Side-chain recognition between a minibinder and a Knr4/Smi1-like protein

The surface covered by the binder combines exposed phenylalanine, isoleucine, leucine and valine side chains with charged groups of both signs. It is formed by strands, loops and a stretch of helix in the target, a Knr4/Smi1-like domain-containing protein from Pseudomonadota.

Target sequence: MKEWRYIKPLVTESLISDVEKKLDYKFTDSFVSFVKKYNGSRPPVSVFTTSSLQEKTIKSFLSFNPGDVENIVRLNKGVAEISELLVAFAIDNFGNYLCFDRKNHMVFFLDFEIGKTELIDKTFSDFLLKIDS

Starting binder, 64 residues: MTLQELYRKFRKEGREIYPKVAGNPDRKDELFRIMDQGLIVALEEFSIEKMKALLEKLKELKNQ

Backbone model:
């Protein structure tokens, strides 16, 4: 019924390794496969609840394409100023981020205003189940 | 006030409004549209005037 919206096809697949080099971070195979299909898109389900029973939103995945407004390299410059441990992959409706932990690839919420973090899911695949259905 | 400080205030205001409108689809959609406009102003247009106008739209939505 609801579908993935505003998919921004990758200009070229070599952008994934270019972004990995720029961010000094190797994305998981599951996330790379997702990006090849759904780069920069908005998920069918845009609201989810954390284990602490807090409601969170997701607006869109950050785009690997250099010309897109919500570009992953551009927005991670700001994230790097407040966190050495996280790489943002999506943005919510309020300018907060969903991120991977650099060491273990777990999914975290980052409150960009105060720098607080909250674990969302242990894997990207688990997180994807919350927003696909 | 710098654009970035104003955008920070704008985001805080939007977060505070969300619980009040989340149960009303039309008001929730209006909030999200305003928040999207603010992101564009902050990242592409660089206009303090437009950001102030969007902050006033948030205050109006809050008081409905």
């Amino acid at each position: 019924m609801k579908e993935w919206r505003y998919i921004k096809p990758l200009v070229t697949e070599s952008l994934i390794s270019d972004v990995e080099k720029k961010l000094d971070y190797k994305f998981t195979d599951s996330f790379v496969s997702f990006v090849k299909k759904y780069n920069g898109s908005r998920p069918p389900v845009s609201v989810f609840t954390t284990s602490s029973l807090q409601e969170k939103t997701i607006k869109s995945f950050l785009s690997f394409n250099p010309g897109d407004v919500e570009n992953i390299v551009r927005l991670n410059k700001g994230v790097a100023e407040i966190s050495e441990l996280l790489v943002a992959f999506a943005i919510d409706n309020f300018g907060n981020y969903l991120c991977f932990d650099r060491k273990n690839h777990m999914v975290f919420f980052l409150d960009f205003e105060i720098g607080k973090t909250e674990l969302i899911d242990k894997t990207f695949s688990d997180f994807l189940l919350k927003i696909d259905s | 006030m710098t654009l970035q400080e104003l955008y920070r205030k704008f985001r805080k205001e939007g977060r505070e409004i969300y619980p009040k409108v989340a149960g009303n689809p039309d008001r929730k959609d209006e909030l999200f549209r305003i928040m999207d406009q603010g992101l564009i102003v902050a990242l592409e247009e660089f206009s303090i005037e437009k950001m102030k106008a969007l902050l006033e739209k948030l205050k109006e939505l809050k008081n409905q």

The binder presents two helices. Its Arg11, Arg15, Tyr18, Leu31, Phe32 and Met35 gather around target Phe94, while its second helix continues past target Val69, Glu70 and Leu75. All structures here are computed, and the effect of each substitution is inferred from prediction rather than measured. Each variant alters the running best, initially the starting binder.

1. Predicted binding after changing proline 25 to lysine is about the same. Neither side chain makes a lasting target contact from this position in the second helix, and proline stays.

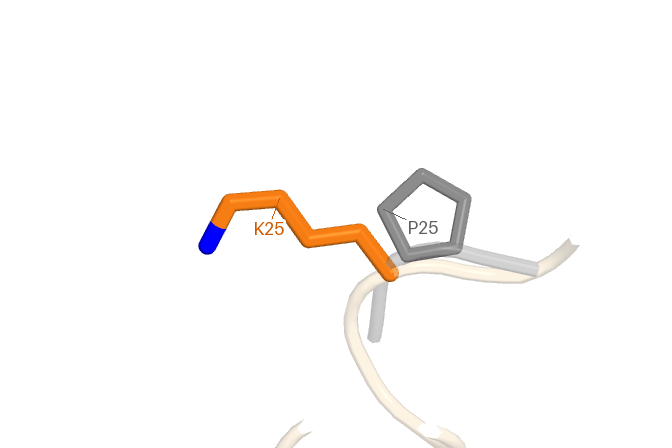
Proline 25 to lysine, with the old side chain gray and the new orange; target residues, blue in other close-ups, are too distant to appear. Throughout, dashed lines are the polar contacts of just the one model drawn; the description keeps to bonds found in a majority of the models.

2. With leucine 43 to tyrosine, the variant is predicted to rank below the running best. Both side chains rest against target Leu75 from the second helix. Binder Arg11 gains contact with target Phe112, and binder Arg15 a salt bridge to target Asp111, so the contacts do not explain the decline.

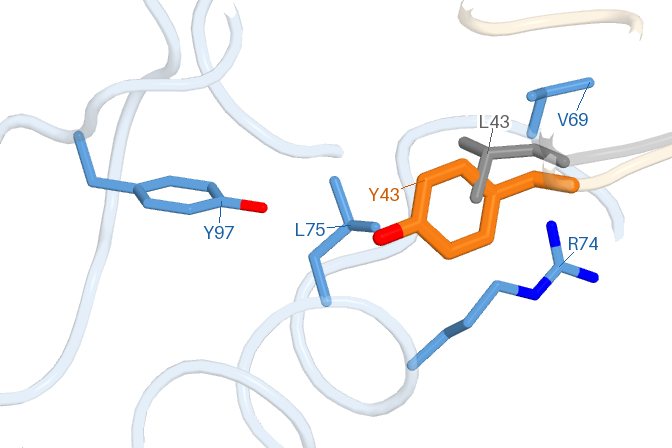
Leucine 43 to tyrosine, with target Val69, Arg74, Leu75 and Tyr97.

3. The expected effect on affinity of arginine 15 to histidine with leucine 31 to methionine is strongly detrimental. The original residues meet target Phe94 from different helices, and the variant cannot be placed reliably on the target. The fit around that ring may be disturbed, but neither substitution can be singled out.

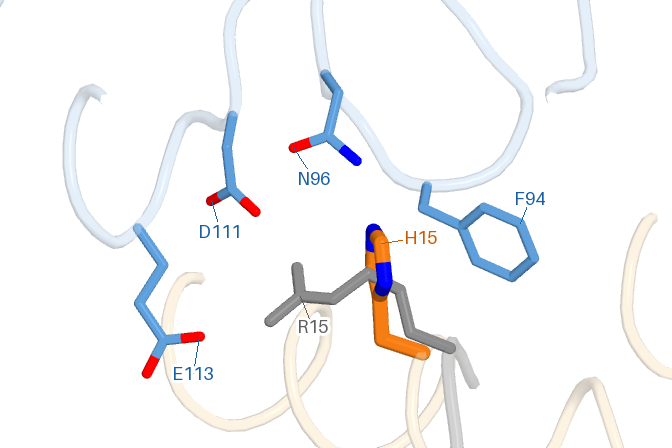
Arginine 15 to histidine, with target Phe94, Asn96, Asp111 and Glu113.

4. What is modeled here is glutamate 44 to asparagine, and it appears to leave binding essentially unaffected. The glutamate, on the second helix, lies against target Val69, whereas the shorter, neutral amide only grazes target Arg74. The charge seems dispensable in this setting, though glutamate is retained.

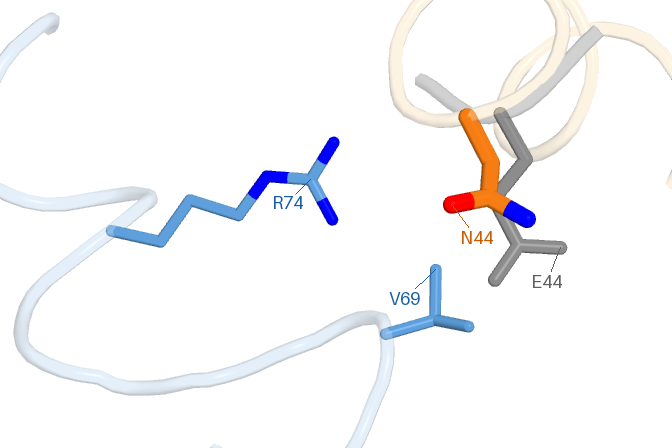
Glutamate 44 to asparagine, with target Val69 and Arg74.

5. Computed binding after aspartate 36 to glutamate and glutamate 56 to glutamine is about the same. Binder Asp36 forms salt bridges with target Arg42 and Lys59. The longer acid keeps only the first, while binder Arg15 gains one with target Asp111, perhaps compensating. Position 56, on the third helix, has no persistent target contact in either form.

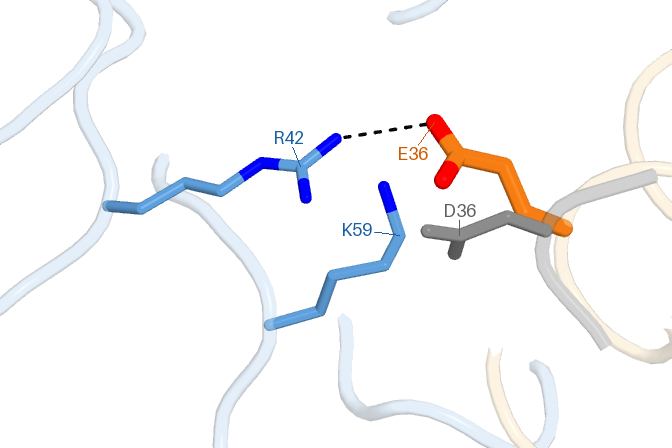
Aspartate 36 to glutamate, with target Arg42 and Lys59.

6. With aspartate 36 to tryptophan and leucine 43 to methionine, the binder is expected to fall below the running best. The indole lies against target Lys59 and Val69 but cannot form the aspartate's salt bridges. Position 43 loses target Leu75, and binder Leu39 loses target Glu70. A new bridge from binder Arg15 to target Asp111 apparently cannot offset these losses.

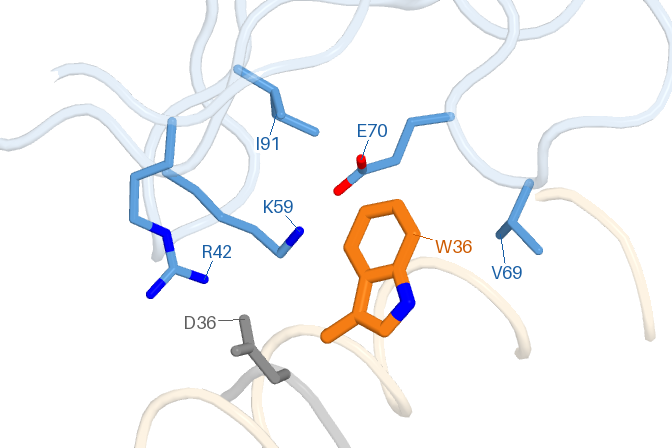
Aspartate 36 to tryptophan, with target Arg42, Lys59 and Val69.

7. The predicted effect of phenylalanine 32 to tryptophan is strongly detrimental to affinity. The phenyl ring sits against target loop residues Asn93 and Phe94, and its replacement leaves no dependable bound arrangement. The site probably lacks room for the larger indole.

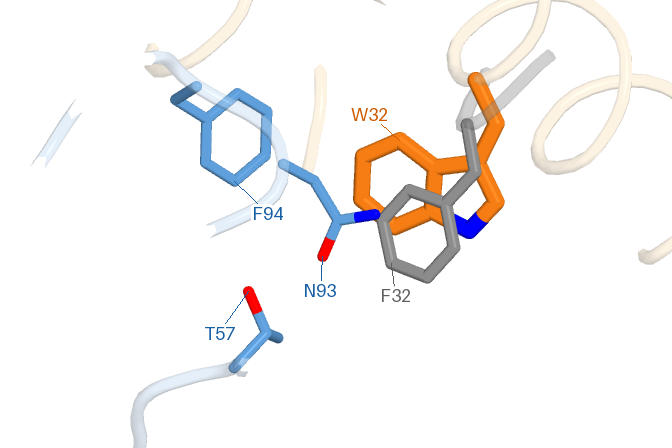
Phenylalanine 32 to tryptophan, with target Thr57, Asn93 and Phe94.

8. Modeled together, leucine 39 to tyrosine and leucine 43 to proline appear to impair binding. Position 39 keeps target Glu70 but loses Ile91. Proline, which tends to distort helices, gives up target Leu75, and neighboring binder Glu44 leaves target Val69. These losses seem to outweigh new contacts from the first helix to target Gly95 and Glu55.

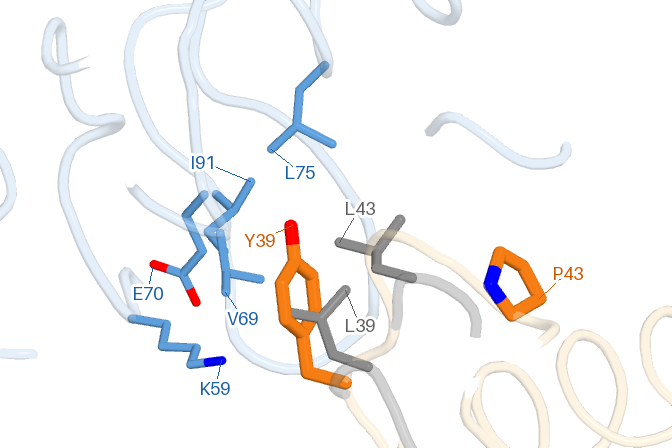
Leucine 39 to tyrosine and leucine 43 to proline, with target Glu70, Leu75 and Ile91.

9. Binding after arginine 15 to threonine and leucine 43 to arginine is predicted to be weaker. The short threonine scarcely reaches target Phe94. The new arginine preserves contact with target Leu75, although binder Leu39 separates from target Glu70. Thinner cover over Phe94 or a charge beside Leu75 could each be responsible.

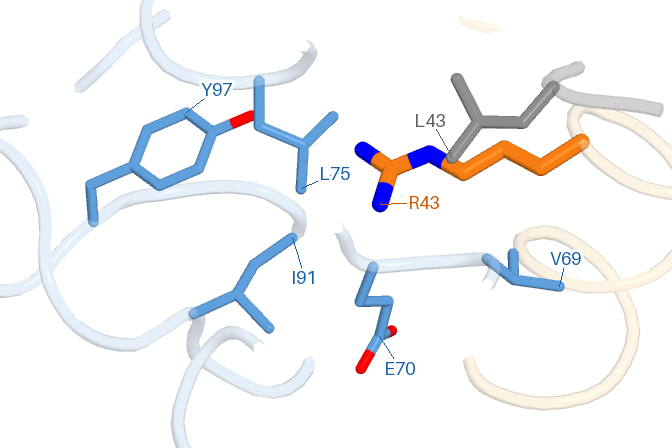
Leucine 43 to arginine, with target Val69, Glu70 and Leu75.

10. With arginine 11 to valine and leucine 43 to phenylalanine, predicted binding falls far below the running best. The original arginine touches target Phe94 and pairs with Glu113, while the leucine meets target Leu75. The variant yields no trustworthy complex, so the loss cannot be traced to either site.

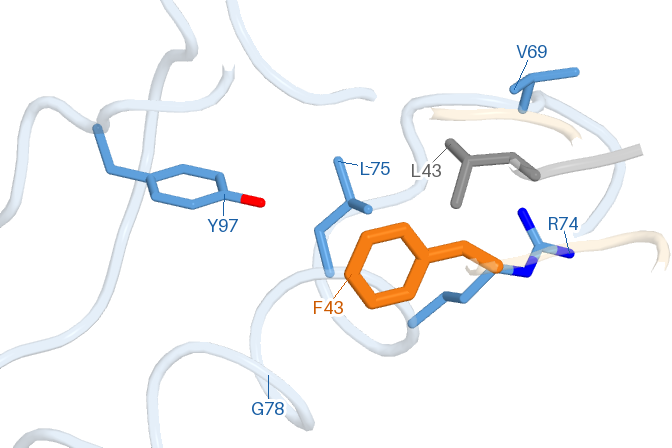
Leucine 43 to phenylalanine, with target Val69, Arg74 and Leu75.

11. The expected effect on affinity of arginine 11 to alanine is beneficial, and this variant replaces the starting binder as the running best. Alanine gives up the salt bridge to target Glu113 and only brushes Phe94. The contacts do not account for the gain.

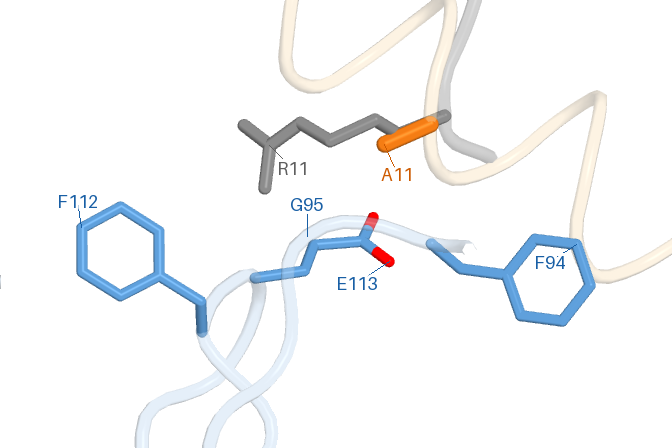
Arginine 11 to alanine, with target Phe94, Phe112 and Glu113.

12. The substitution modeled next is arginine 15 to glutamine, and it appears to enhance binding. Glutamine maintains the contact with target Phe94 and adds a hydrogen bond to Asn96 on the adjoining strand. Its length plausibly lets it cover the ring while presenting an amide to a polar partner. Gln15 joins Ala11 in the running best.

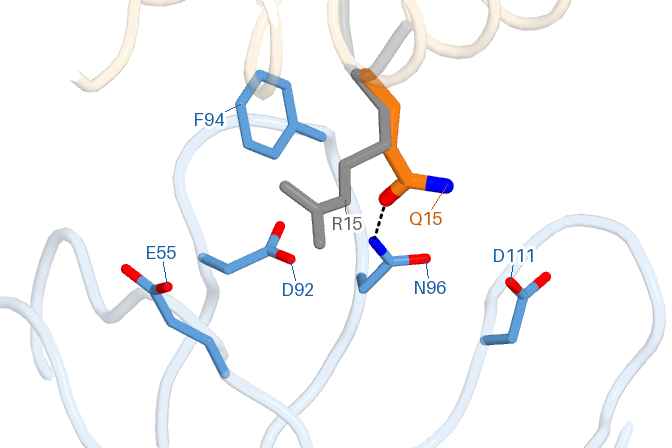
Arginine 15 to glutamine, with target Phe94, Asn96 and Asp111.

13. Predicted binding after leucine 43 to tyrosine, now alongside Ala11 and Gln15, is weaker. Leucine here touches target Val69 and Leu75, whereas tyrosine touches Arg74 and Leu75. That exchange alone does not explain the result, and leucine stays.

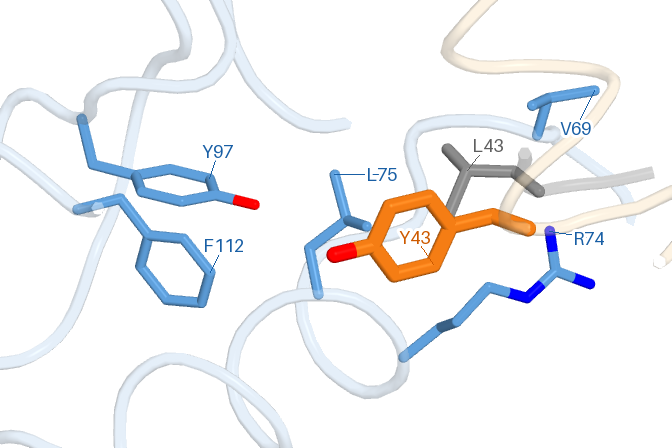
Leucine 43 to tyrosine, with target Val69, Arg74, Leu75 and Phe112.

14. With alanine 11 to arginine and leucine 43 to tyrosine, the binder is predicted to rank above the running best, and both substitutions are carried forward. Tyrosine again trades target Val69 for Arg74. Arginine spans target Phe94 and Phe112, where alanine in the preceding best rests only on Phe112. Binder Arg8 gains a hydrogen bond to the backbone of target Glu113, while binder Tyr18 loses target Thr57. Only Arg11 separates this design from variant 13, so arginine helps here although its removal helps in variant 11. The positions appear to depend on one another.

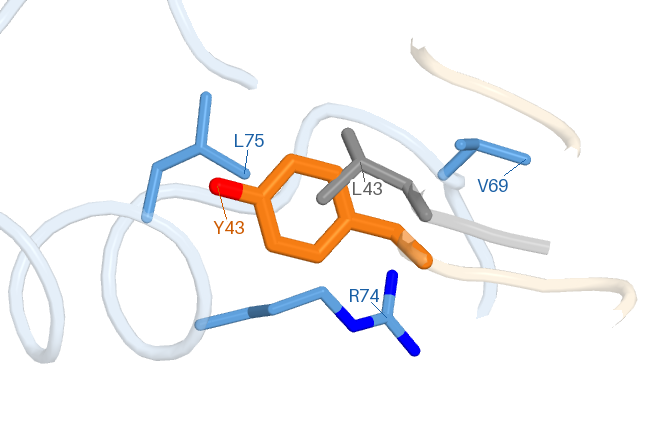
Leucine 43 to tyrosine, with target Val69, Arg74 and Leu75.

15. The computed effect on affinity of glycine 14 to alanine with glutamate 44 to asparagine is strongly detrimental. Glycine hardly meets target Phe94; alanine presses against it, and binder Leu31 loses its contact with the ring. Position 44 keeps target Val69. Since variant 4 tolerates Asn44, crowding by the added methyl is the likelier cause, though Ala14 is not tested alone.

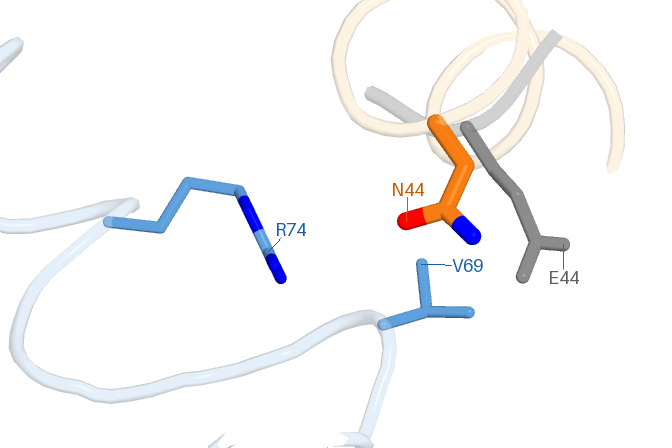
Glutamate 44 to asparagine, with target Val69 and Arg74.

16. When leucine 39 to serine is modeled, it appears to impair binding. Packing against target Glu70 gives way to a hydrogen bond with the same residue. A small hydroxyl, competing with water, probably cannot repay the loss of leucine's nonpolar bulk.

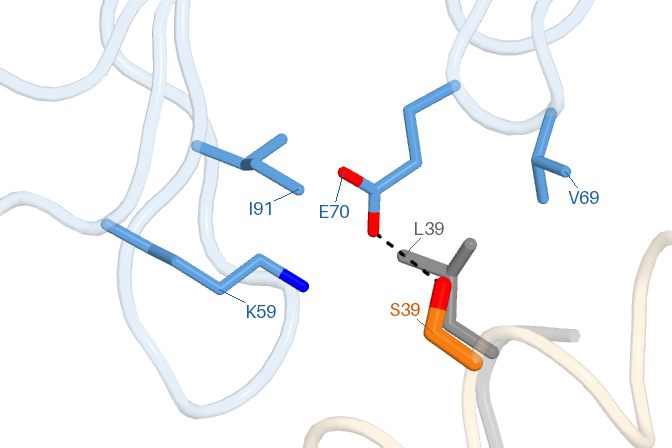
Leucine 39 to serine, with target Val69, Glu70 and Ile91.

17. Expected binding after arginine 8 to lysine is about the same. From the first helix, arginine lies against target Glu113 and donates hydrogen bonds to the backbone of Phe112 and Glu113. Lysine instead leans on Phe112. Either long, basic side chain seems acceptable, and arginine remains.

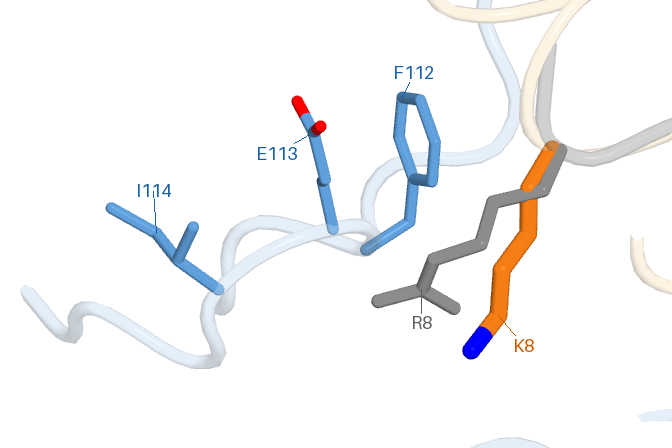
Arginine 8 to lysine, with target Phe112, Glu113 and Ile114.

The best design overall is variant 14, which has a confidently modeled interface and is predicted to bind far better than the start. Its net substitutions are arginine 15 to glutamine and leucine 43 to tyrosine.

Final binder: MTLQELYRKFRKEGQEIYPKVAGNPDRKDELFRIMDQGLIVAYEEFSIEKMKALLEKLKELKNQ

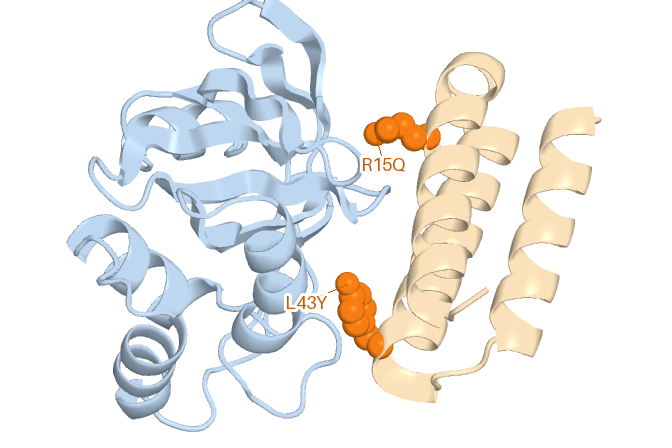
The final complex, with the target pale blue, the binder pale orange and side chains that differ from the start as orange spheres.

The predictions favor a close enclosure of target Phe94 by binder Tyr18, Leu31, Phe32 and Met35, completed by Arg11 and Gln15. Glutamine at 15, which also bonds to target Asn96, is the best-supported gain: it alone distinguishes variant 12 from 11, and variant 14 from 2. Extra bulk around the ring is disfavored at position 32 and probably at Gly14.

Further along the second helix, the predictions favor an acid at 36 facing target Arg42 and Lys59, and leucine over a small polar residue at 39. On the first helix, either arginine or lysine serves at 8. Tyrosine at 43, against target Arg74 and Leu75, is favored only in company with Arg11 and Gln15, and its advantage over leucine in that setting is untested. Designs that lose the Leu75 contact fare worse, though each also carries a second substitution. Positions 11, 15 and 43 are therefore best chosen together.